# Varying a nanobody against a Streptomyces acyl carrier protein

The target is an acyl carrier protein from an unclassified Streptomyces, or possibly one domain of it: MTDLDRSTLLDQLLRYVREELATGVPSDLITADSQLLELGVLDSVRTARLLAHIRTTYGVRVPPVHMTGEHFRTPATITDLILRLGSQTASL

The starting nanobody, numbered sequentially along its chain: QVQLQESGGGLVQAGGSLRLSCAASGSFTNILSRGWYRQAPGKQRELVAAITRGDKLLYANSVKGRFTISRDNAANTVYLQMNSLKPEDTAVYYCNVRRALGPLSYIDYWGQGTQVTVSS

Predicted complex (target, then binder):
């Protein structure tokens, strides 16, 4: 169930990242293009939490083949991945 | 392994300057970032400044225009020039190196910290 447009999804994701994952990183440094691994926002545990959030909130399951540094580099690239995977499920 | 040694902390009056240095030794492959964090009493350790992949520079809003991060690759050293210091900059400052272990994982290396105290 991913009827959200890109801008709304990105805003929701940014809020989640700032509030739940980004301990010790000022919120103003977390933007759509912020390097999440370099900032320490994502690690193995926090990525698992993010994946669970994506599944429960948006109904999107990220296959392991897509769990790459490229796809999870920034909030924008994660947003694009969620939208792509939600569209692929609909178009069997 | 990476080992980090900070120096340059101390006591300074408000408006003054300090330059912190962080000498690093050990393996330097797959570096995601190098930077400085600080922790004041009763607060969480927070990012102050970093140099990330692609030589992107990041600064906390509270230090922009006053602090400058730089590095000397030949000496494996990272610097933090701190100008126009304020009492609220008082904290223990930690050098950090973040090294990738895999596509979505990393390890942090920390120095032991150096105290910076800014008197009013």
């Amino acid at each position: 169930m991913t009827d959200l447009d890109r801008s709304t999804l990105l805003d929701q994701l940014l809020r989640y990242v700032r509030e739940e994952l980004a301990t010790g990183v000022p919120s103003d440094l977390i933007t759509a293009d912020s390097q999440l691994l370099e900032l320490g926002v994502l690690d193995s545990v926090r990525t698992a939490r993010l994946l669970a959030h994506i599944r429960t909130t948006y109904g999107v399951r990220v296959p392991p083949v897509h769990m790459t540094g490229e796809h999870f580099r920034t909030p924008a690239t994660i947003t694009d991945l969620i939208l792509r995977l939600g569209s692929q499920t609909a178009s069997l | 392994q990476v080992q980090l040694q900070e120096s340059g902390g101390g006591l300074v009056q408000a408006g003054g300057s300090l330059r912190l240095s962080c000498a690093a030794s050990g393996s330097f492959t797959n570096i995601l970032s190098r930077g400085w964090y600080r922790q004041a009493p009763g607060k969480q350790r927070e990012l102050v400044a970093a140099i990330t992949r692609g030589d992107k520079l990041l600064y906390a809003n509270s230090v922009k225009g006053r602090f400058t991060i730089s590095r000397d690759n030949a000496a494996n050293t990272v610097y933090l020039q701190m100008n126009s210091l304020k009492p609220e900059d008082t904290a223990v400052y930690y050098c950090n190196v973040r090294r990738a272990l895999g596509p979505l994982s990393y390890i942090d290396y920390w120095g032991q910290g150096t105290q910076v105290t800014v008197s009013s």

All structures and binding effects here come from computation, not experiment.

## 1. Pro103→Thr and Leu104→Asn

What happens when the binder's CDR3 turns more polar, with Pro103→Thr and Leu104→Asn? Predicted binding is greatly reduced, and the nanobody can no longer be placed reliably. Pro103 only grazes the target, but Leu104 rests against target Met67, Thr68 and Phe72 and makes a backbone hydrogen bond with target Ser44. Asparagine may suit that largely nonpolar patch poorly, or the loop may need proline's stiffness.

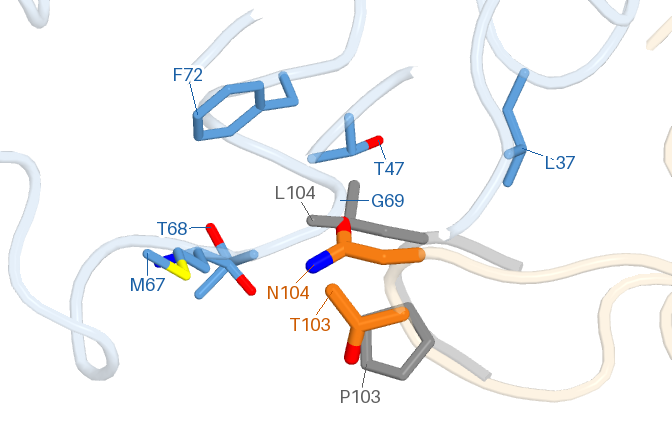
Leu104→Asn and Pro103→Thr laid onto the earlier pose near target Met67, Thr68 and Phe72, with old side chains gray, new ones orange and target residues blue. Here and below, any dashes link polar atoms that lie close in one sampled model; the text counts only contacts that most of the models share.

## 2. Leu32→Met and Arg53→Tyr

How does the starting design take Leu32→Met in CDR1 with Arg53→Tyr in CDR2? Predicted binding is sharply reduced, leaving no dependable model of the complex. Leu32 ordinarily lies against target Leu37 and Glu38, while Arg53 forms a salt bridge with Glu38 and a backbone hydrogen bond to target Gln35. Tyrosine lacks the charge and methionine changes the packing shape, so either could be responsible.

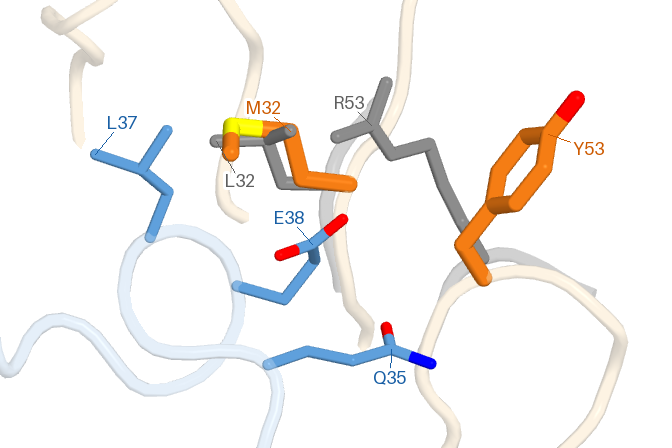
Leu32→Met and Arg53→Tyr beside target Gln35, Leu37 and Glu38.

## 3. Leu32→Lys

What does a positive charge do at that CDR1 position, through Leu32→Lys alone? Again predicted binding is greatly reduced, and the pose becomes uncertain. Lysine might in principle pair with target Glu38, but it gives up leucine's branched, nonpolar surface. The fit against target Leu37 and Glu38 seems to matter more than an opposite charge.

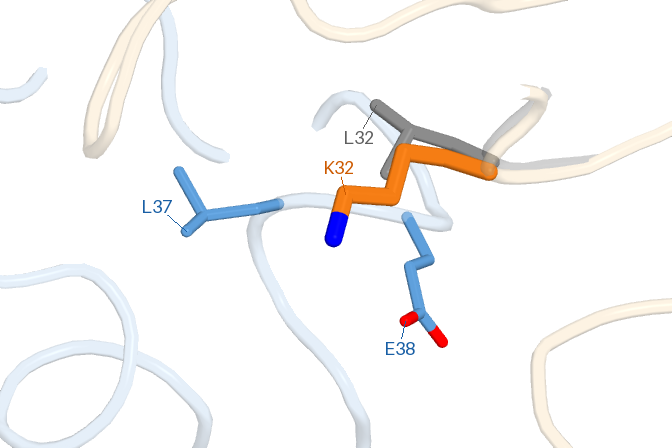
Leu32→Lys near target Leu37 and Glu38.

## 4. Tyr106→Phe

What follows from removing one hydroxyl in CDR3, with Tyr106→Phe? Predicted binding is improved, and this variant becomes the current lead. The ring keeps its contacts with target Leu37, Gly40 and Asp43 but loses the hydrogen bond to Gly40's backbone. Perhaps that bond does not repay the cost of pulling the hydroxyl away from water.

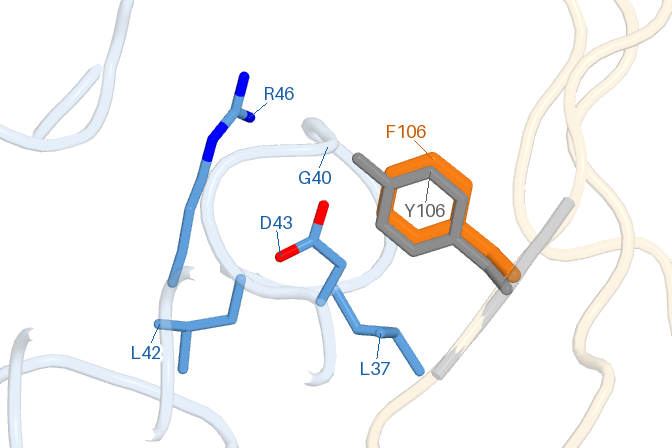
Tyr106→Phe among target Leu37, Gly40 and Asp43.

## 5. Thr52→Val

And if CDR2 loses a hydroxyl, through Thr52→Val? Predicted binding is essentially unchanged, so the current lead keeps threonine. Valine, nearly the same shape, maintains the contact with target Glu38 but cannot hydrogen-bond to target Gln35. That bond appears to contribute little on balance.

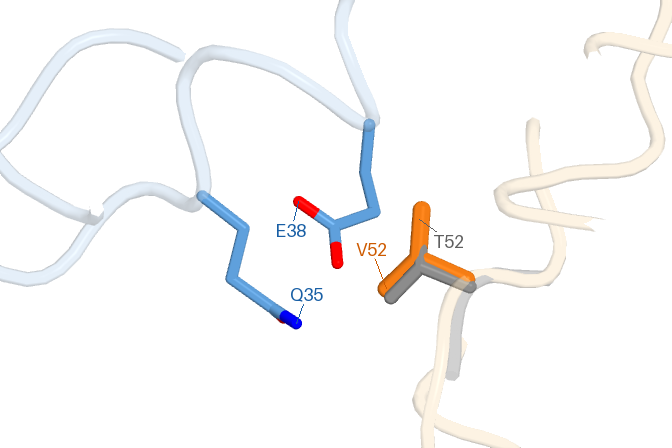
Thr52→Val beside target Gln35 and Glu38.

## 6. Phe28→Leu and Phe106→Tyr

How does the current lead fare with Phe28→Leu in CDR1 and Phe106→Tyr in CDR3? Its predicted binding is reduced. Neither residue at binder position 28 keeps steady contact with the target, while Tyr106 regains its hydrogen bond to the backbone of target Gly40. The result agrees with the earlier preference for phenylalanine at 106, though Leu28 could act indirectly.

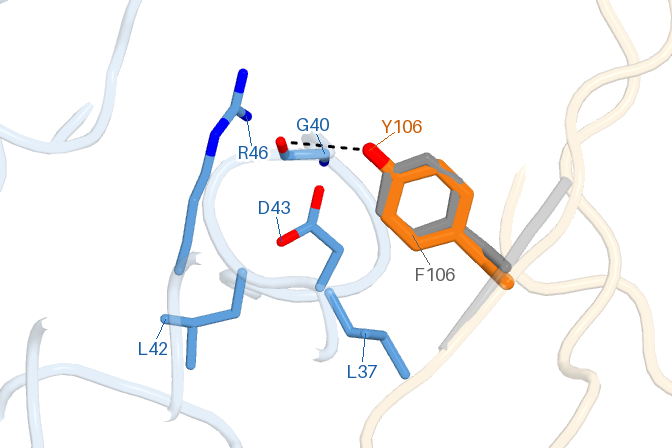
Phe106→Tyr near target Leu37, Gly40 and Asp43.

## 7. Leu58→Asp and Leu104→Thr

Suppose two binder leucines become polar: what comes of Leu58→Asp in CDR2 and Leu104→Thr in CDR3? Predicted binding is heavily reduced, with no trustworthy pose. In the current lead, Leu58 touches target Leu39, and Leu104 covers target Met67, Thr68 and Phe72. A charged aspartate and a short threonine plausibly match these surfaces poorly, but their effects cannot be separated.

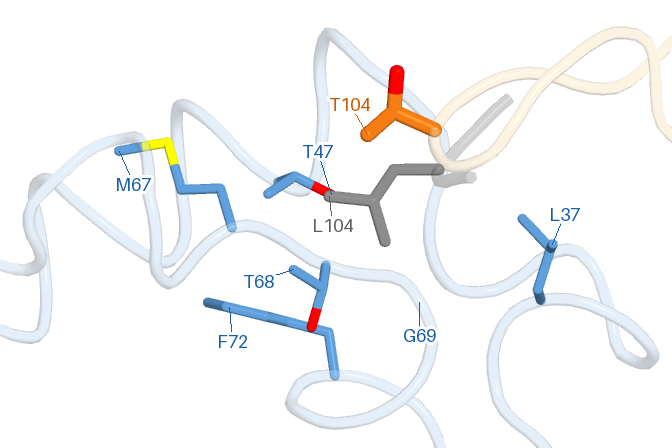
Leu104→Thr laid onto the earlier pose near target Met67, Thr68 and Phe72.

## 8. Arg53→Trp

What does a large aromatic ring do in CDR2, with Arg53→Trp? It brings a large reduction in predicted binding. Arginine's salt bridge with target Glu38 disappears, and tryptophan only brushes that residue and target Gln35. The lost charge pair may contribute, as may a rigid, bulky ring that finds little surface to cover.

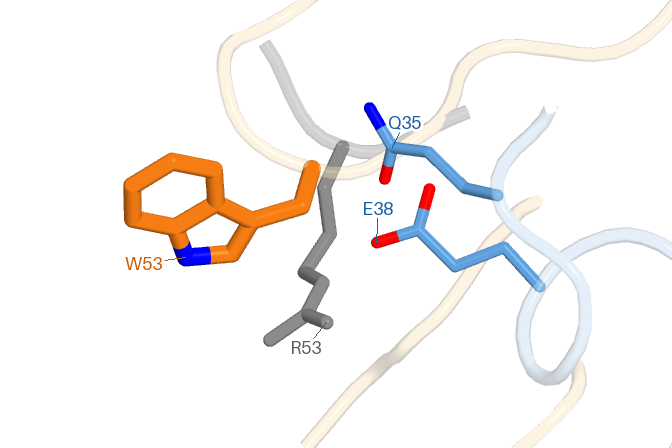
Arg53→Trp beside target Gln35 and Glu38.

## 9. Arg53→Leu and Phe106→Ile

What about two aliphatic side chains, Arg53→Leu and Phe106→Ile? Predicted binding is reduced, though less severely than with Trp53. Leu53 lies against target Glu38 without a salt bridge, and Ile106 still meets target Leu37, Gly40 and Asp43. Binder Thr52 shifts its hydrogen bond from target Gln35 to Glu38, and binder Arg98 loses its bond to the backbone of target Leu39. Either substitution could be behind the decline.

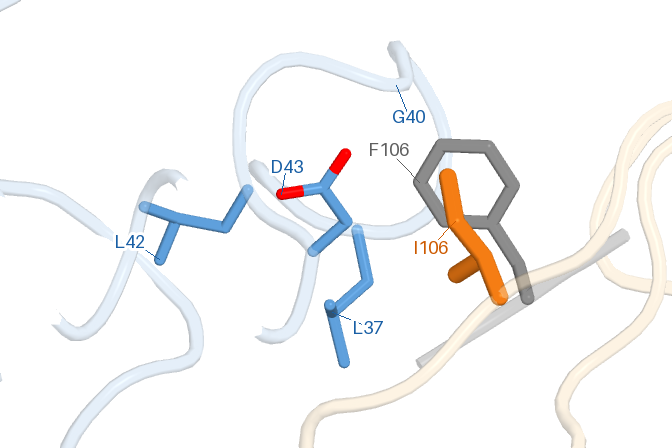
Phe106→Ile among target Leu37, Gly40 and Asp43.

## 10. Leu58→Phe and Leu104→Ile

What if the two leucines change but stay hydrophobic, with Leu58→Phe and Leu104→Ile? Predicted binding is greatly reduced. Phe58 still touches target Leu39. Ile104 meets target Thr47, Met67 and Phe72 but loses the backbone bond with target Ser44, while binder Pro103 gains a contact with target Thr68 and a backbone bond with target Gly69. Isoleucine's branch near the backbone may shift the loop unfavorably, although Phe58 could share the cost.

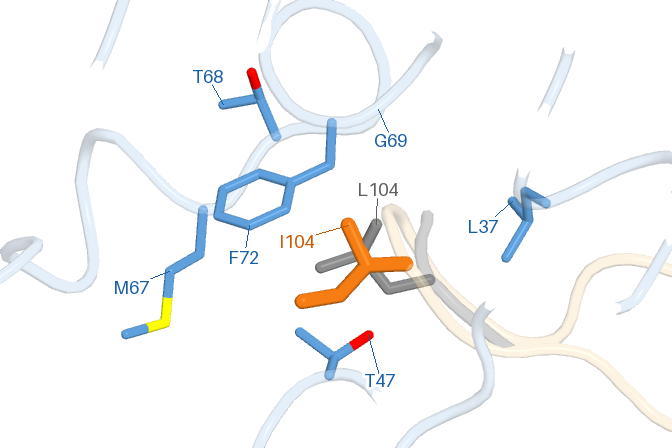
Leu104→Ile near target Thr47, Met67 and Phe72.

## 11. Ser33→Leu and Thr52→Val

How does Ser33→Leu in CDR1 combine with Thr52→Val? Together they improve predicted binding, and the current lead takes both. Leu33 gives up serine's hydrogen bond to the backbone of target Glu38 and only skims Glu38 and Leu39; Val52 again loses the bond to target Gln35. Binder Gln44 gains a bond to the backbone of target Gly24, while binder Leu58 and Leu104 lose touch with target Leu39 and Met67, respectively.

Since Val52 alone makes no clear difference, Leu33 or the pairing is the likely cause. The contacts do not explain why.

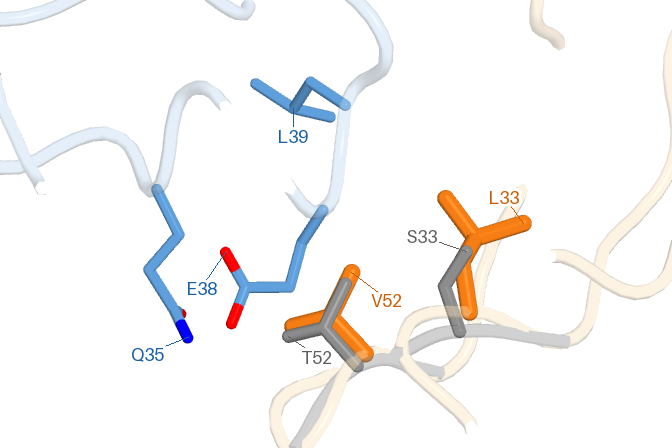
Thr52→Val and Ser33→Leu beside target Gln35, Glu38 and Leu39.

## 12. Leu32→Phe

What does a larger hydrophobic residue do in CDR1, with Leu32→Phe? Predicted binding is steeply reduced, and no convincing pose emerges. Phenylalanine is nonpolar like leucine, but its flat ring may not fit against target Leu37 and Glu38. Taken with the lysine result, this suggests that the position needs leucine's shape as well as its chemistry.

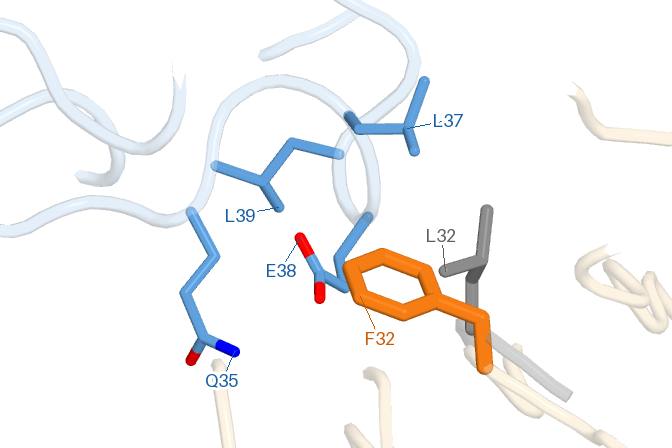
Leu32→Phe laid onto the earlier pose near target Leu37 and Glu38.

## 13. Arg98→Met

What happens when Arg98→Met puts a long, uncharged side chain in CDR3? The variant shows greatly reduced predicted binding and cannot be positioned with confidence. Arg98 hydrogen-bonds to the backbone of target Glu38 and Leu39 and rests against target Gly40. Methionine offers similar flexibility but no side-chain hydrogen-bond donors, which probably removes an anchor where this target helix gives way to a loop.

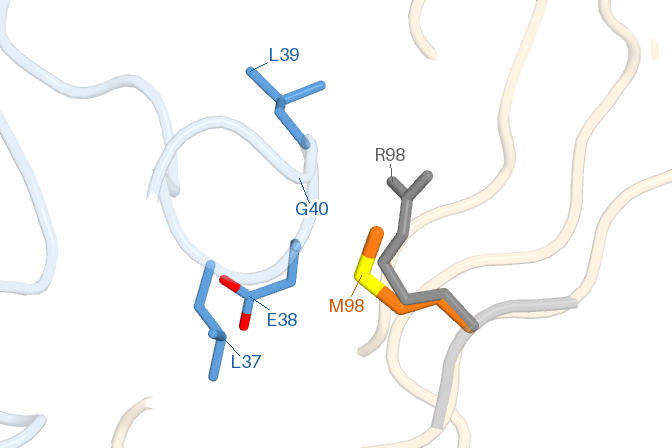
Arg98→Met laid onto the earlier pose near target Glu38, Leu39 and Gly40.

## 14. Leu32→Glu and Ser105→Asp

How do two acidic residues fare, Leu32→Glu in CDR1 and Ser105→Asp in CDR3? Predicted binding is strongly reduced. Glu32 still touches target Leu37 and Glu38, but brings its negative charge close to that of Glu38. Whereas Ser105 hardly reaches the target, Asp105 hydrogen-bonds to the backbone of target Ser44. Other contacts shift too, including the loss of binder Leu47's contact with target Leu29. Repulsion and the loss of leucine's fit are plausible causes, though Asp105 is not tested separately.

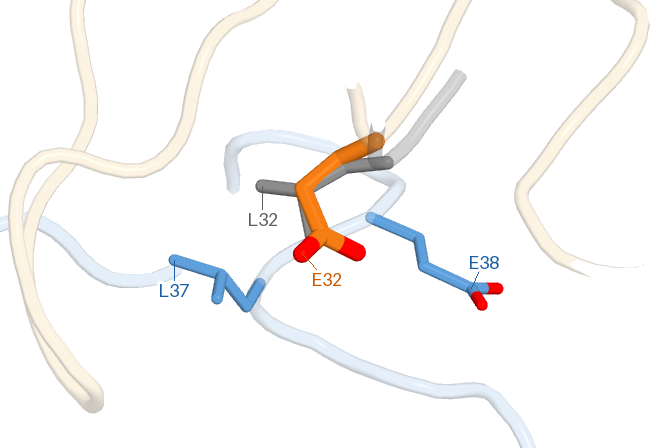
Leu32→Glu beside target Leu37 and Glu38.

## 15. Leu32→Phe and Phe106→Tyr

What results from pairing Leu32→Phe with Phe106→Tyr? Predicted binding is greatly reduced, and the binder's placement is unresolved. The current lead has Leu32 against target Leu37 and Glu38, and Phe106 against target Gly40 and Asp43. Phe32 alone already produces a loss like this, so the variant says little about the added hydroxyl.

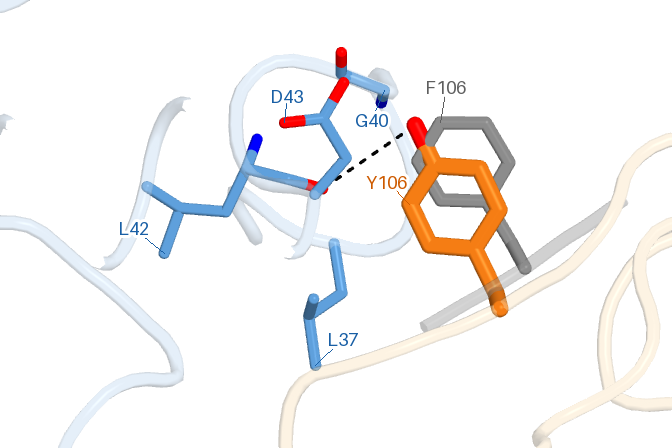
Phe106→Tyr near target Leu37, Gly40 and Asp43.

## 16. Leu32→Val and Gly102→Tyr

What if one binder residue shrinks and another grows, with Leu32→Val and Gly102→Tyr? Once more predicted binding is sharply reduced, without a reliable pose. Valine may be too short to reproduce leucine's contacts with target Leu37 and Glu38. Gly102 only just reaches Leu37, but tyrosine there could crowd the interface or restrict how CDR3 bends.

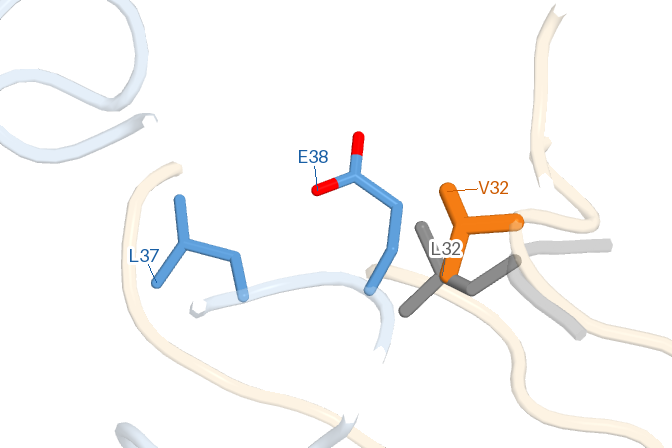
Leu32→Val beside target Leu37 and Glu38.

## 17. Val52→Phe and Arg98→Leu

How does the current lead respond to Val52→Phe and Arg98→Leu? With a large reduction in predicted binding and no settled pose. Like methionine, leucine cannot replace arginine's bonds to the backbone of target Glu38 and Leu39, which may be enough to explain the loss. Phe52 also adds bulk where valine meets Glu38, at an unknown cost.

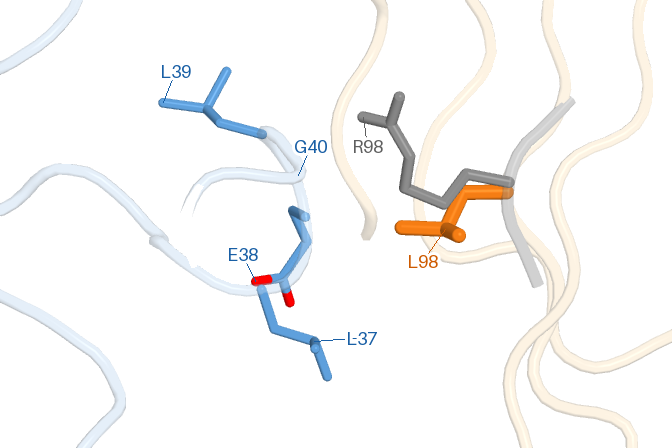
Arg98→Leu laid onto the earlier pose near target Glu38, Leu39 and Gly40.

## 18. Tyr59→Met and Leu104→Phe

What comes of Tyr59→Met in CDR2 with Leu104→Phe in CDR3? Predicted binding is improved, and both substitutions enter the current lead. Binder residue 59 stays marginal to target Asp28 and Leu29. Phe104 keeps the backbone bond with target Ser44 and spreads across target Thr47, Met67, Thr68 and Phe72. That broader coverage is a plausible source of the gain, though Met59 may contribute.

Binder Gln44 loses its bond to target Gly24, and binder Arg53 loses its salt bridge with target Glu38. Neither interaction therefore seems essential.

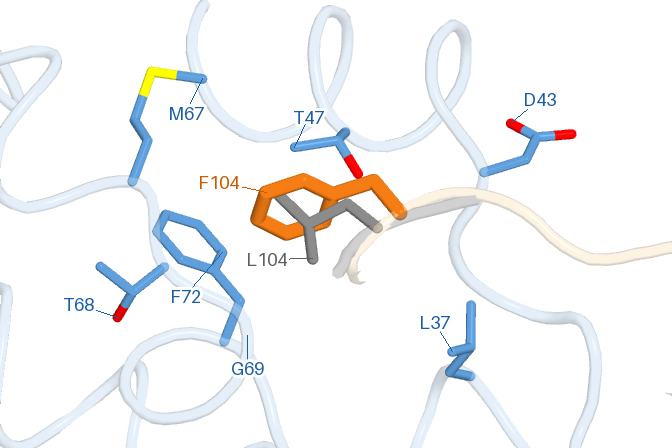
Leu104→Phe among target Thr47, Met67, Thr68 and Phe72.

## 19. Leu33→Ser and Phe104→Leu

What happens when Leu33→Ser and Phe104→Leu restore two starting residues? Predicted binding is reduced. Ser33 regains its bond to the backbone of target Glu38, and binder Leu58 and Phe106 pick up contacts with target Leu39 and Leu42, respectively. Leu104 retains the bond with target Ser44, but of the four target residues that phenylalanine covers it keeps only Phe72. The smaller contact patch may explain the decline, although the loss of Leu33 could also count.

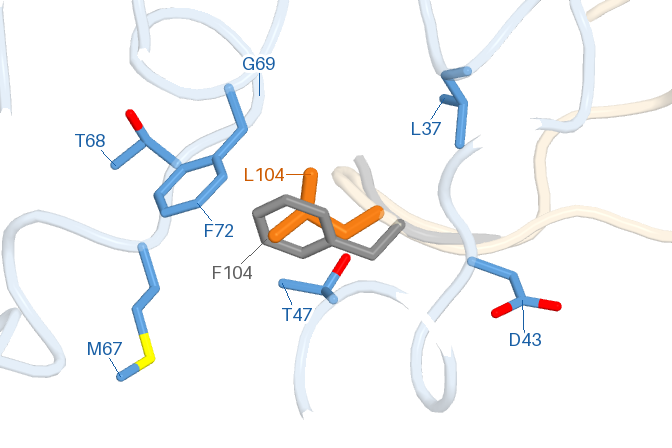
Phe104→Leu near target Thr47, Met67, Thr68 and Phe72.

## What this target wants from a binder

The best design is variant 18, carrying Ser33→Leu, Thr52→Val, Tyr59→Met, Leu104→Phe and Tyr106→Phe. Its predicted binding is greatly improved over the start, and its interface is modelled with confidence.

Its sequence is: QVQLQESGGGLVQAGGSLRLSCAASGSFTNILLRGWYRQAPGKQRELVAAIVRGDKLLMANSVKGRFTISRDNAANTVYLQMNSLKPEDTAVYYCNVRRALGPFSFIDYWGQGTQVTVSS

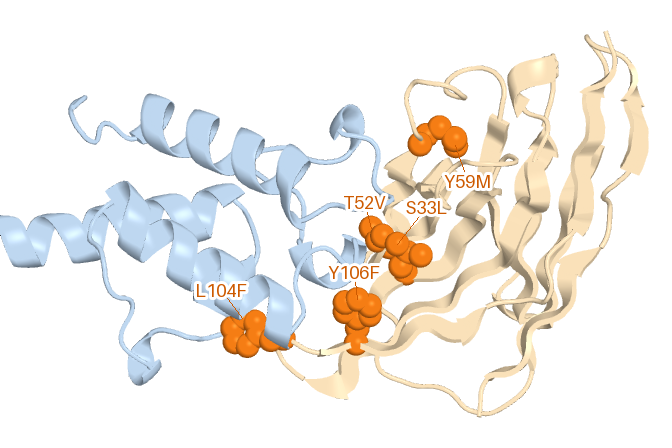
The final complex, with the target pale blue, the binder pale orange and side chains that differ from the start as orange spheres.

The predictions favor a binder that grips the target from Leu37 to Gly40 with a leucine at position 32 for shape, an arginine at 98 for backbone hydrogen bonds, and a phenylalanine at 106 in preference to tyrosine. At 104 they favor a large nonpolar side chain, with phenylalanine covering target Thr47, Met67, Thr68 and Phe72 while the backbone bonds to target Ser44.

Binder position 52 accepts threonine or valine against target Glu38, and leucine at 33 appears helpful alongside valine, for unclear reasons. Framework residues Glu46, Leu47 and Asn61 add contacts around target Gly24, Asp28 and Leu29, but are never varied.

The predictions argue against replacing binder Leu32 or Arg98, putting a bulky aromatic at 53, or bringing negative charge near target Glu38. Polar or β-branched residues at 104 also look risky, though they appear only in paired substitutions. Finally, an extra hydrogen bond is not automatically worth having: apart from the anchoring bonds to the target's backbone, well-fitted nonpolar surface seems to count for more.